The target is a putative nucleic acid-binding protein from Sphaerotilus, possibly a single domain of it: MVPHPRSASTTPLPAGSRTALDLDGHPPRVVLDNTVVLSALVFGGPMATRLRRAWRNGFCRPMVCRDTLLDLTRQLGQAPLTFSVAEQQQMLGEYLPYVLKVRVPLAAAPGQIEPGGLAFVKLGMAGKAHVLVTSDPALLAMQARLPFEVMAQEPFLNLLRASAIDPAPLRRATRHPP

The starting design is a minibinder of 69 residues: SDEEVKEQALEELVDAFESVEGAENADEVMEEIVEIVRREGRKASPSTAAEIVAVGTAMLQAIAIQKAQ

Here is the predicted structure of the unmutated complex.
């Protein structure tokens, strides 16, 4: 489901404007490309924290399939990152409880991930994603041809806030002054 | 080879994890993951076995969290 044409004009957007997801109160189903997932698990900066909080608290529903999850586990164990066993277990433990598992038909060759990020597009199609989150310019350029939004991590986090997925307004209403 | 054992184990673990549909089959899948870890870990070097255990343990924990919700 794509709420707006992806080839729409470059008109500047106010926060919470026409790119806001129309989800009727449901968290968006998202494909996070594996670089986005790894960056969120490795870095402690504000964007990484916001993304981890978003999936942990159910503000978005990240999707995985066989090939994307297998690729993620391979990258955690490969040079140059070479994370320790404890780090690999901790990182997967911060992510896997919150994923939706989607069955995607087998790739052209068993055990291979498709090059150029096509695996993430196929996952988004099969899982009826609302958003594919990626920094890959080739995937970003495909936005007009896909039935879902394609955007980088910060625009995505801003879109979540604009779509009123975060219950912060209710929490603010119950806060007491100092 | 050790790399082949690791790859086979990761594929089996991911297939098992993907097969969890809800609380109704969670216990069965968790038992399957334990068996994959045991079987493939015995074939592997100590360092590869530790990696297989780490991935399997994270999946067991994720399934247990999902089941409790």
């Amino acid at each position: 489901m794509v709420p707006h044409p992806r080839s729409a004009s470059t008109t500047p957007l106010p926060a919470g404007s026409r790119t806001a997801l129309d989800l009727d109160g449901h968290p968006p189903r998202v494909v996070l490309d594996n670089t986005v997932v790894l960056s969120a698990l490795v870095f402690g900066g504000p964007m990484a924290t916001r993304l981890r909080r978003a999936w942990r608290n159910g503000f978005c529903r990240p999707m995985v399939c066989r090939d994307t999850l297998l690729d993620l586990t391979r990258q955690l164990g490969q040079a140059p990152l070479t994370f320790s066993v404890a780090e690999q277990q901790q990182m997967l433990g911060e992510y896997l409880p919150y994923v939706l598992k989607v069955r995607v038909p087998l790739a052209a060759a068993p055990g291979q991930i498709e090059p150029g990020g096509l695996a993430f597009v196929k996952l988004g199609m099969a899982g009826k994603a609302h958003v594919l989150v990626t920094s890959d310019p080739a995937l970003l350029a495909m936005q007009a041809r896909l039935p879902f939004e394609v955007m980088a991590q910060e625009p995505f986090l801003n879109l979540l806030r604009a779509s009123a997925i975060d219950p912060a307004p209710l929490r603010r209403a119950t806060r007491h002054p100092p | 080879s050790d790399e082949e054992v690791k790859e086979q184990a990761l594929e089996e673990l991911v297939d098992a994890f993907e097969s969890v549909e809800g609380a109704e089959n969670a216990d069965e899948v968790m038992e399957e993951i334990v068996e994959i870890v045991r079987r493939e870990g015995r074939k592997a070097s100590p360092s590869t076995a530790a990696e297989i255990v780490a991935v399997g343990t994270a999946m067991l924990q994720a399934i247990a969290i999902q089941k409790a919700q």

The site on the target combines hydrophobic helix residues (L69, L70, V85, L92, L96 and P97) with the positive charges of R66, R74 and K101. Helix 1 of the binder lies along target residues R66 to R74 and reaches over to K101, while helix 3 follows the stretch from V85 to P97. Nothing here is measured in an experiment: structures and binding effects alike are computational predictions.

## Candidate 1: E7D

What is the expected affinity change for E7D? A decrease. In helix 1 of the binder, E7 forms a salt bridge with target R74. Aspartate keeps the charge but is one carbon shorter, so it may reach the arginine less easily. The variant cannot be placed reliably on the target, which leaves this a guess. The starting design stays.

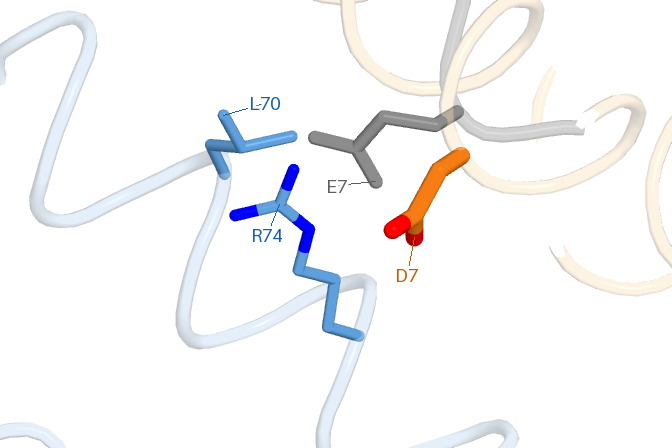
Binder swap E7D beside target L70 and R74, with the old side chain in gray, the new one in orange and target residues in blue. Throughout, dashed lines are the polar contacts of just the one model drawn; only those that persist from model to model count as bonds in the text.

## Candidate 2: V14E

Might V14E be expected to bind the target more poorly? Yes, far poorer binding is expected. V14, in binder helix 1, rests against target R66, L69 and L70. The variant has no dependable binding arrangement, but pressing a carboxylate against two leucines probably costs more than the nearby arginine can repay. Valine is retained.

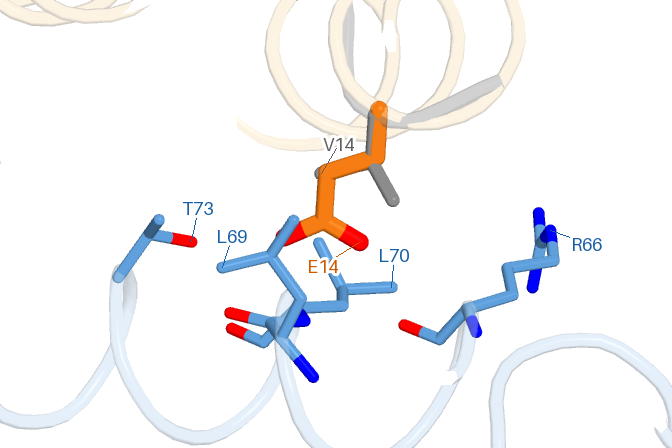
V14E laid onto the earlier design's pose, with target R66, L69, L70 and T73.

## Candidate 3: Q66Y

Is Q66Y likely to be harmful to binding? Yes, it is predicted to be harmful. Binder Q66, near the end of helix 3, lies against target P97 and hydrogen-bonds to its backbone. Where the tyrosine would settle is uncertain, though its rigid ring may be too bulky here. The swap is dropped.

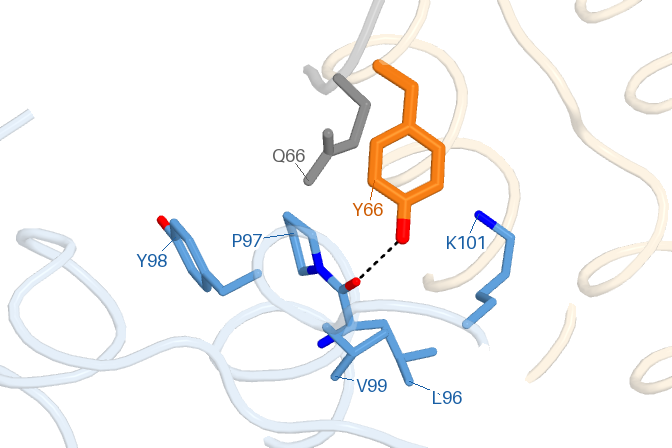
Q66Y with target L96, P97, Y98, V99 and K101.

## Candidate 4: L10D

How is affinity expected to change with L10D? It should fall. L10, in binder helix 1, only grazes target L70 and T73, and the variant's placement is too uncertain to give new contacts. Leucine may help support the binder's own helices, a job that suits a short, charged aspartate poorly. L10 stays.

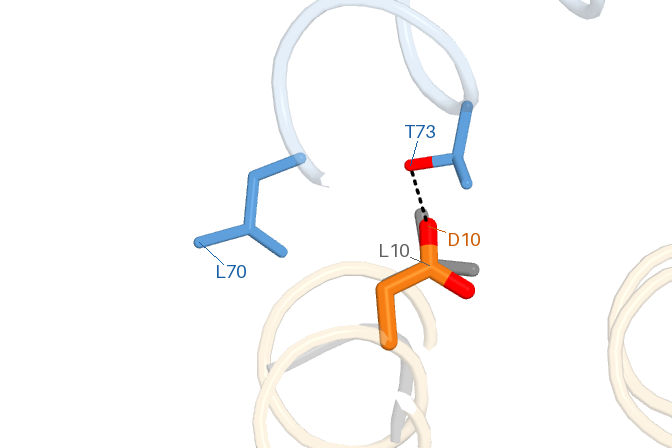
L10D with target L70 and T73.

## Candidate 5: A62I

Should we expect A62I to bind more poorly? Yes, much poorer binding is predicted. A62, in binder helix 3, sits against target L96 and P97. No trustworthy complex emerges with isoleucine. Although it is hydrophobic like those neighbors, its branched side chain probably needs more room than alanine's methyl group occupies. The starting design remains the best design so far.

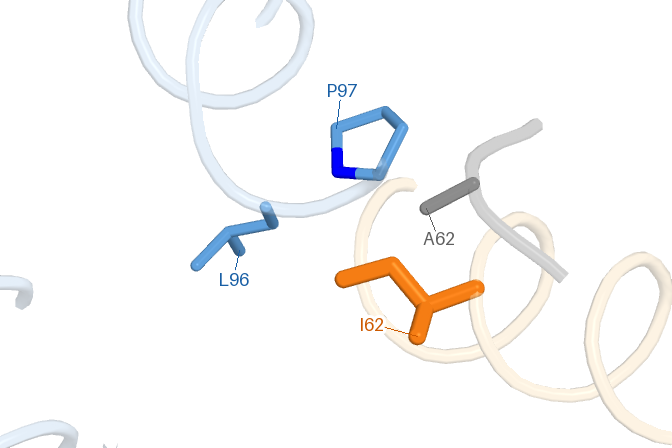
A62I with target L96 and P97.

## Candidate 6: R38E

Is R38E likely to harm binding? No, it is predicted to be strongly beneficial. Position 38 lies in binder helix 2, and neither arginine nor glutamate makes a lasting contact with the target. Elsewhere, binder D15 now nestles against target R66, its salt-bridge partner.

That small change hardly explains so large a gain. Reversing the charge may make the binder more attractive to a site bearing arginines and a lysine, or it may steady the binder's fold. The R38E variant becomes the best design so far.

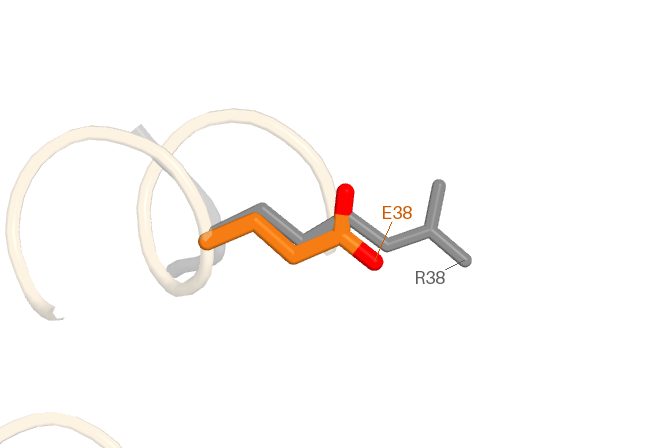
R38E, with no target residue near enough to be drawn.

## Candidate 7: E7D

With R38E in place, what affinity change is expected for E7D? None to speak of. Binder D7 keeps the salt bridge that E7 makes with target R74. Binder E11 also pairs with that arginine, and binder E18 gains contact with target C65 and a hydrogen bond to the backbone of target R66.

These additions bring no clear benefit, so E7 stays. The same swap is unfavorable in the starting design, which shows that an outcome can depend on the rest of the sequence.

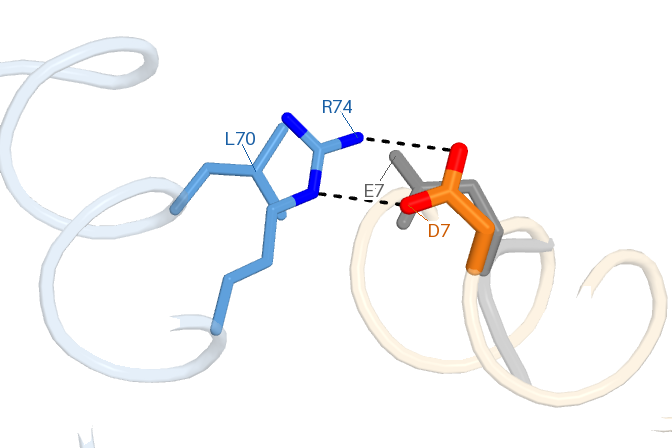
E7D with target L70 and R74.

## Candidate 8: A54S

Might A54S be expected to weaken binding? Yes, much weaker binding is predicted. A54, in binder helix 3, fits against target V85 and Q89. Serine still touches V85 and hydrogen-bonds to the backbone of both residues, but loses the snug contact with Q89. Taking a hydroxyl out of water into this tight spot may cost more than its hydrogen bonds return. Alanine is kept.

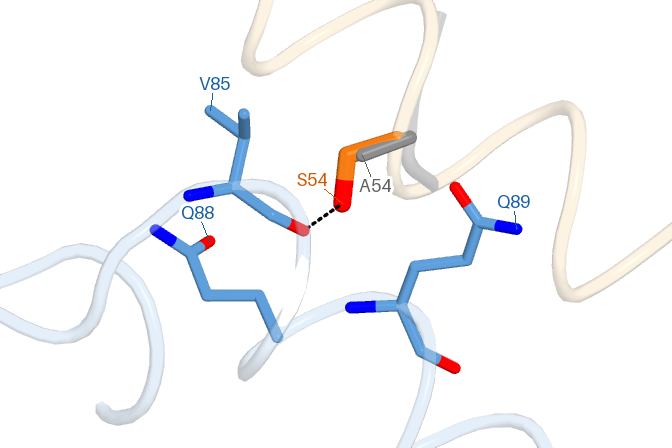
A54S with target V85, Q88 and Q89.

## Candidate 9: Q66M

Is Q66M likely to hurt binding? No, it is predicted to help. In the best design so far, binder Q66 rests on target P97 and hydrogen-bonds to target K101 and to the backbone of L96, P97 and V99. Methionine gives up those bonds and only brushes P97 and K101. Meanwhile, binder E18 gains contact with target C65 and a hydrogen bond to the backbone of target R66.

A flexible, nonpolar chain may shed water more cheaply than glutamine and fit more easily than tyrosine, although tyrosine is tried only without R38E. The E18 contacts are unlikely to be the whole reason, since candidate 7 gains them too. R38E/Q66M is carried forward.

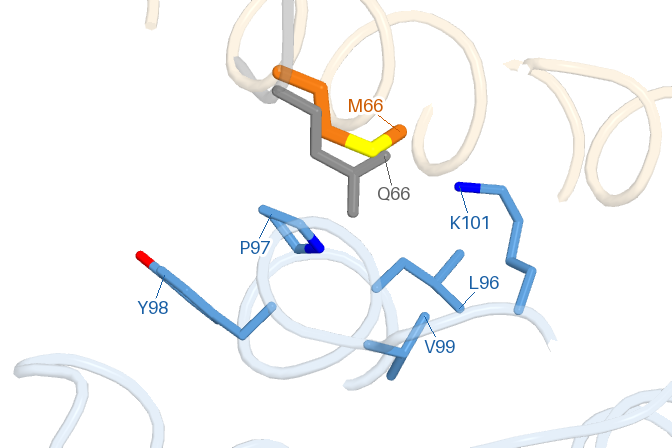
Q66M with target L96, P97, Y98, V99 and K101.

## Candidate 10: E11K

What is E11K expected to do to affinity? Very little. In binder helix 1, glutamate and lysine both lean on target L70, suggesting that the carbon stem matters more here than the charged tip. Binder E18 loses its contact with target C65 and its bond to the backbone of target R66, with no evident net cost. The swap is not adopted.

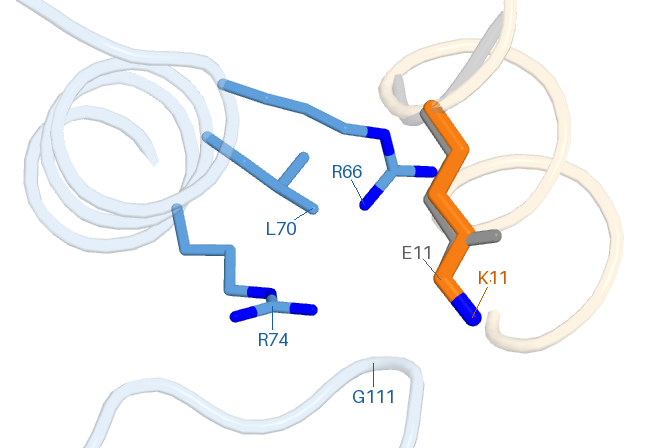
E11K with target R66, L70, R74 and G111.

## Candidate 11: E7D

Might adding E7D to R38E/Q66M give poorer binding? No, binding is predicted to be similar. Either acid at binder position 7 forms the salt bridge with target R74, and with aspartate present, binder E11 again joins in. That extra partner may offset the shorter reach. The best design so far keeps E7.

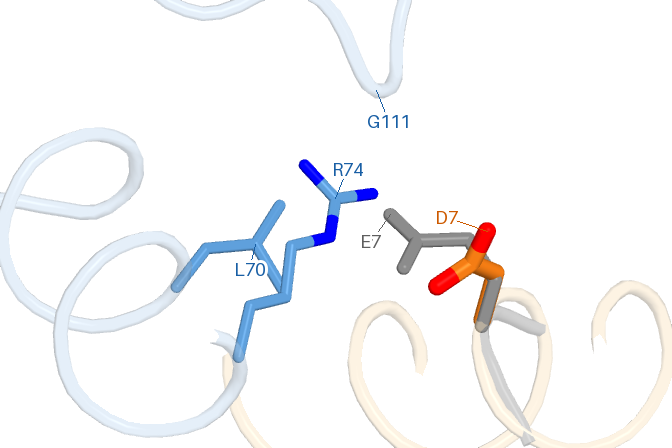
E7D with target L70, R74 and G111.

## Candidate 12: L10I

Is L10I likely to damage binding? Yes, the predicted harm is large. Binder L10 lightly touches target L70, T73 and R74, whereas isoleucine presses on T73. Close contacts disappear elsewhere, between binder D15 and target R66, binder E18 and target C65, and binder E51 and target V85.

Isoleucine branches nearer the backbone and may shift how the helices sit. Together with L10D, this suggests that leucine's shape matters as well as its hydrophobicity. L10 is retained.

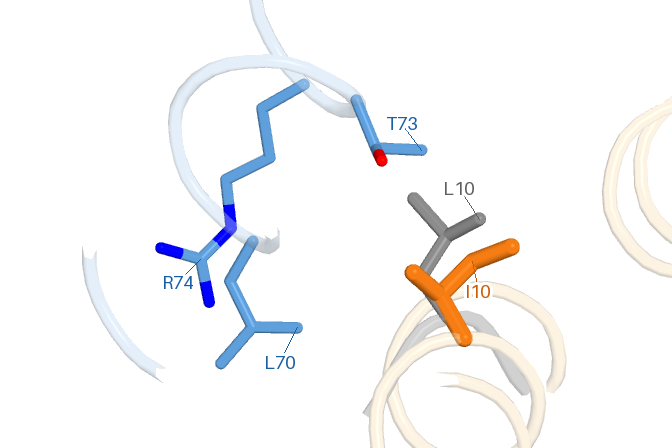
L10I with target L70, T73 and R74.

## Candidate 13: V55F

What affinity change is predicted for V55F? A large decrease. Both valine and phenylalanine at this position in binder helix 3 contact target L92, but in the variant, binder E18 and E51 lose touch with target C65 and V85, respectively. The bigger ring may wedge the surfaces apart or crowd the binder's own core. The swap is set aside.

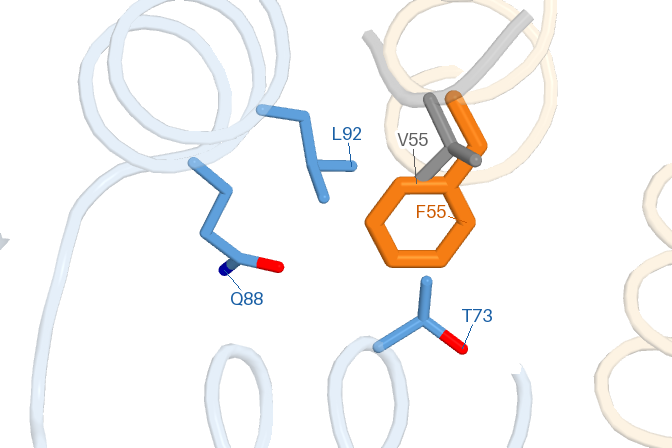
V55F with target T73, Q88 and L92.

## Candidate 14: I65M

Might I65M be expected to bind less well? Yes, far poorer binding is expected. Binder I65, late in helix 3, rests on target P97, and so does methionine. Binder E18 and E51 again lose their contacts with target C65 and V85. The local contact does not explain the drop, though the stiffer isoleucine may hold the binder's position better. I65 stays.

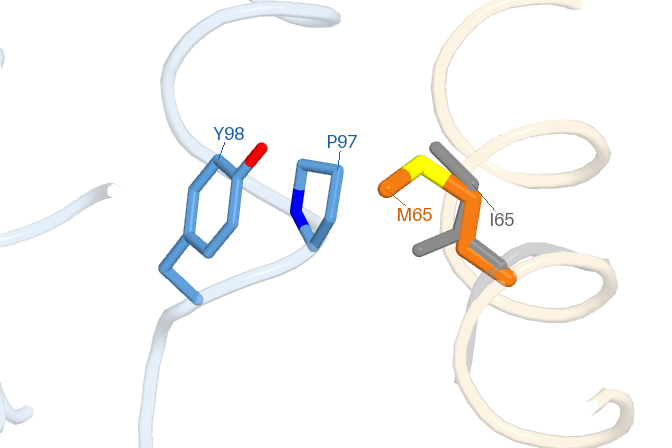
I65M with target P97 and Y98.

## Candidate 15: F17L

Is F17L likely to be harmful to binding? Yes, it is predicted to be very harmful. From binder helix 1, F17 fits against target L69, L96, V99 and K101. Leucine only skims L69, L96 and K101. Binder D15 also loses its close fit with target R66, and binder E18 loses its contact with target C65 and its bond to the R66 backbone. The aromatic ring probably fills a space that leucine cannot, and F17 is kept.

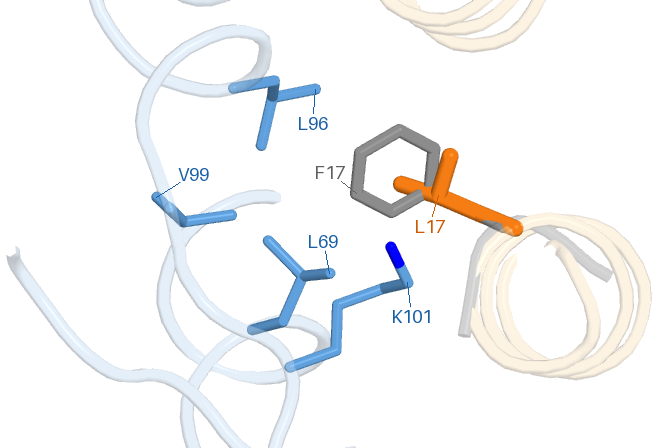
F17L with target L69, L96, V99 and K101.

## The best design overall

R38E/Q66M is predicted to bind far better than the starting design, and its interface is modelled with confidence. Its sequence is: SDEEVKEQALEELVDAFESVEGAENADEVMEEIVEIVEREGRKASPSTAAEIVAVGTAMLQAIAIMKAQ

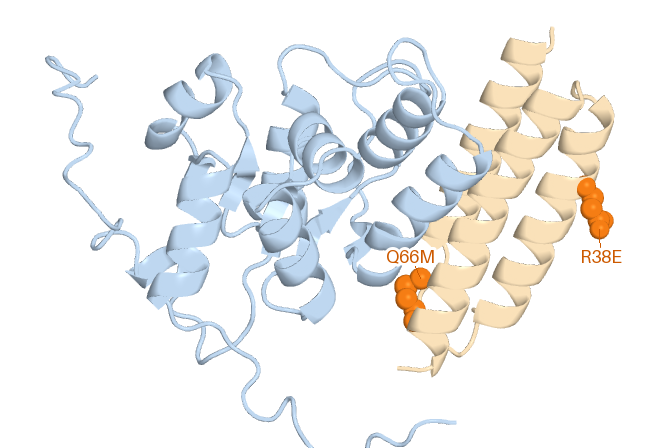
The whole final complex, with the target in pale blue, the binder in pale orange and the side chains changed by R38E/Q66M as orange spheres.

## What this target wants from a binder

On binder helix 1, the predictions favor a hydrophobic center: aromatic F17 against target L69, L96, V99 and K101, V14 against target L69 and L70, and leucine at position 10. Acids flank it, with binder D15 and E18 at target R66 and binder E7 at target R74. Aspartate also serves at position 7 once R38E is present, and position 11 accepts glutamate or lysine.

On binder helix 3, they favor compact nonpolar side chains: A54 against target V85 and Q89, V55 against target L92, and A62 against target L96 and P97. Near that proline, the binder does best with isoleucine at 65 and methionine at 66. Away from the interface, glutamate is strongly preferred to arginine at binder position 38.

The predictions argue against acids at binder positions 10 and 14, a hydroxyl at 54, added bulk at 55 and 62, tyrosine at 66 and a smaller side chain at 17. They also disfavor L10I and I65M, so matching size and hydrophobicity is not enough at those positions.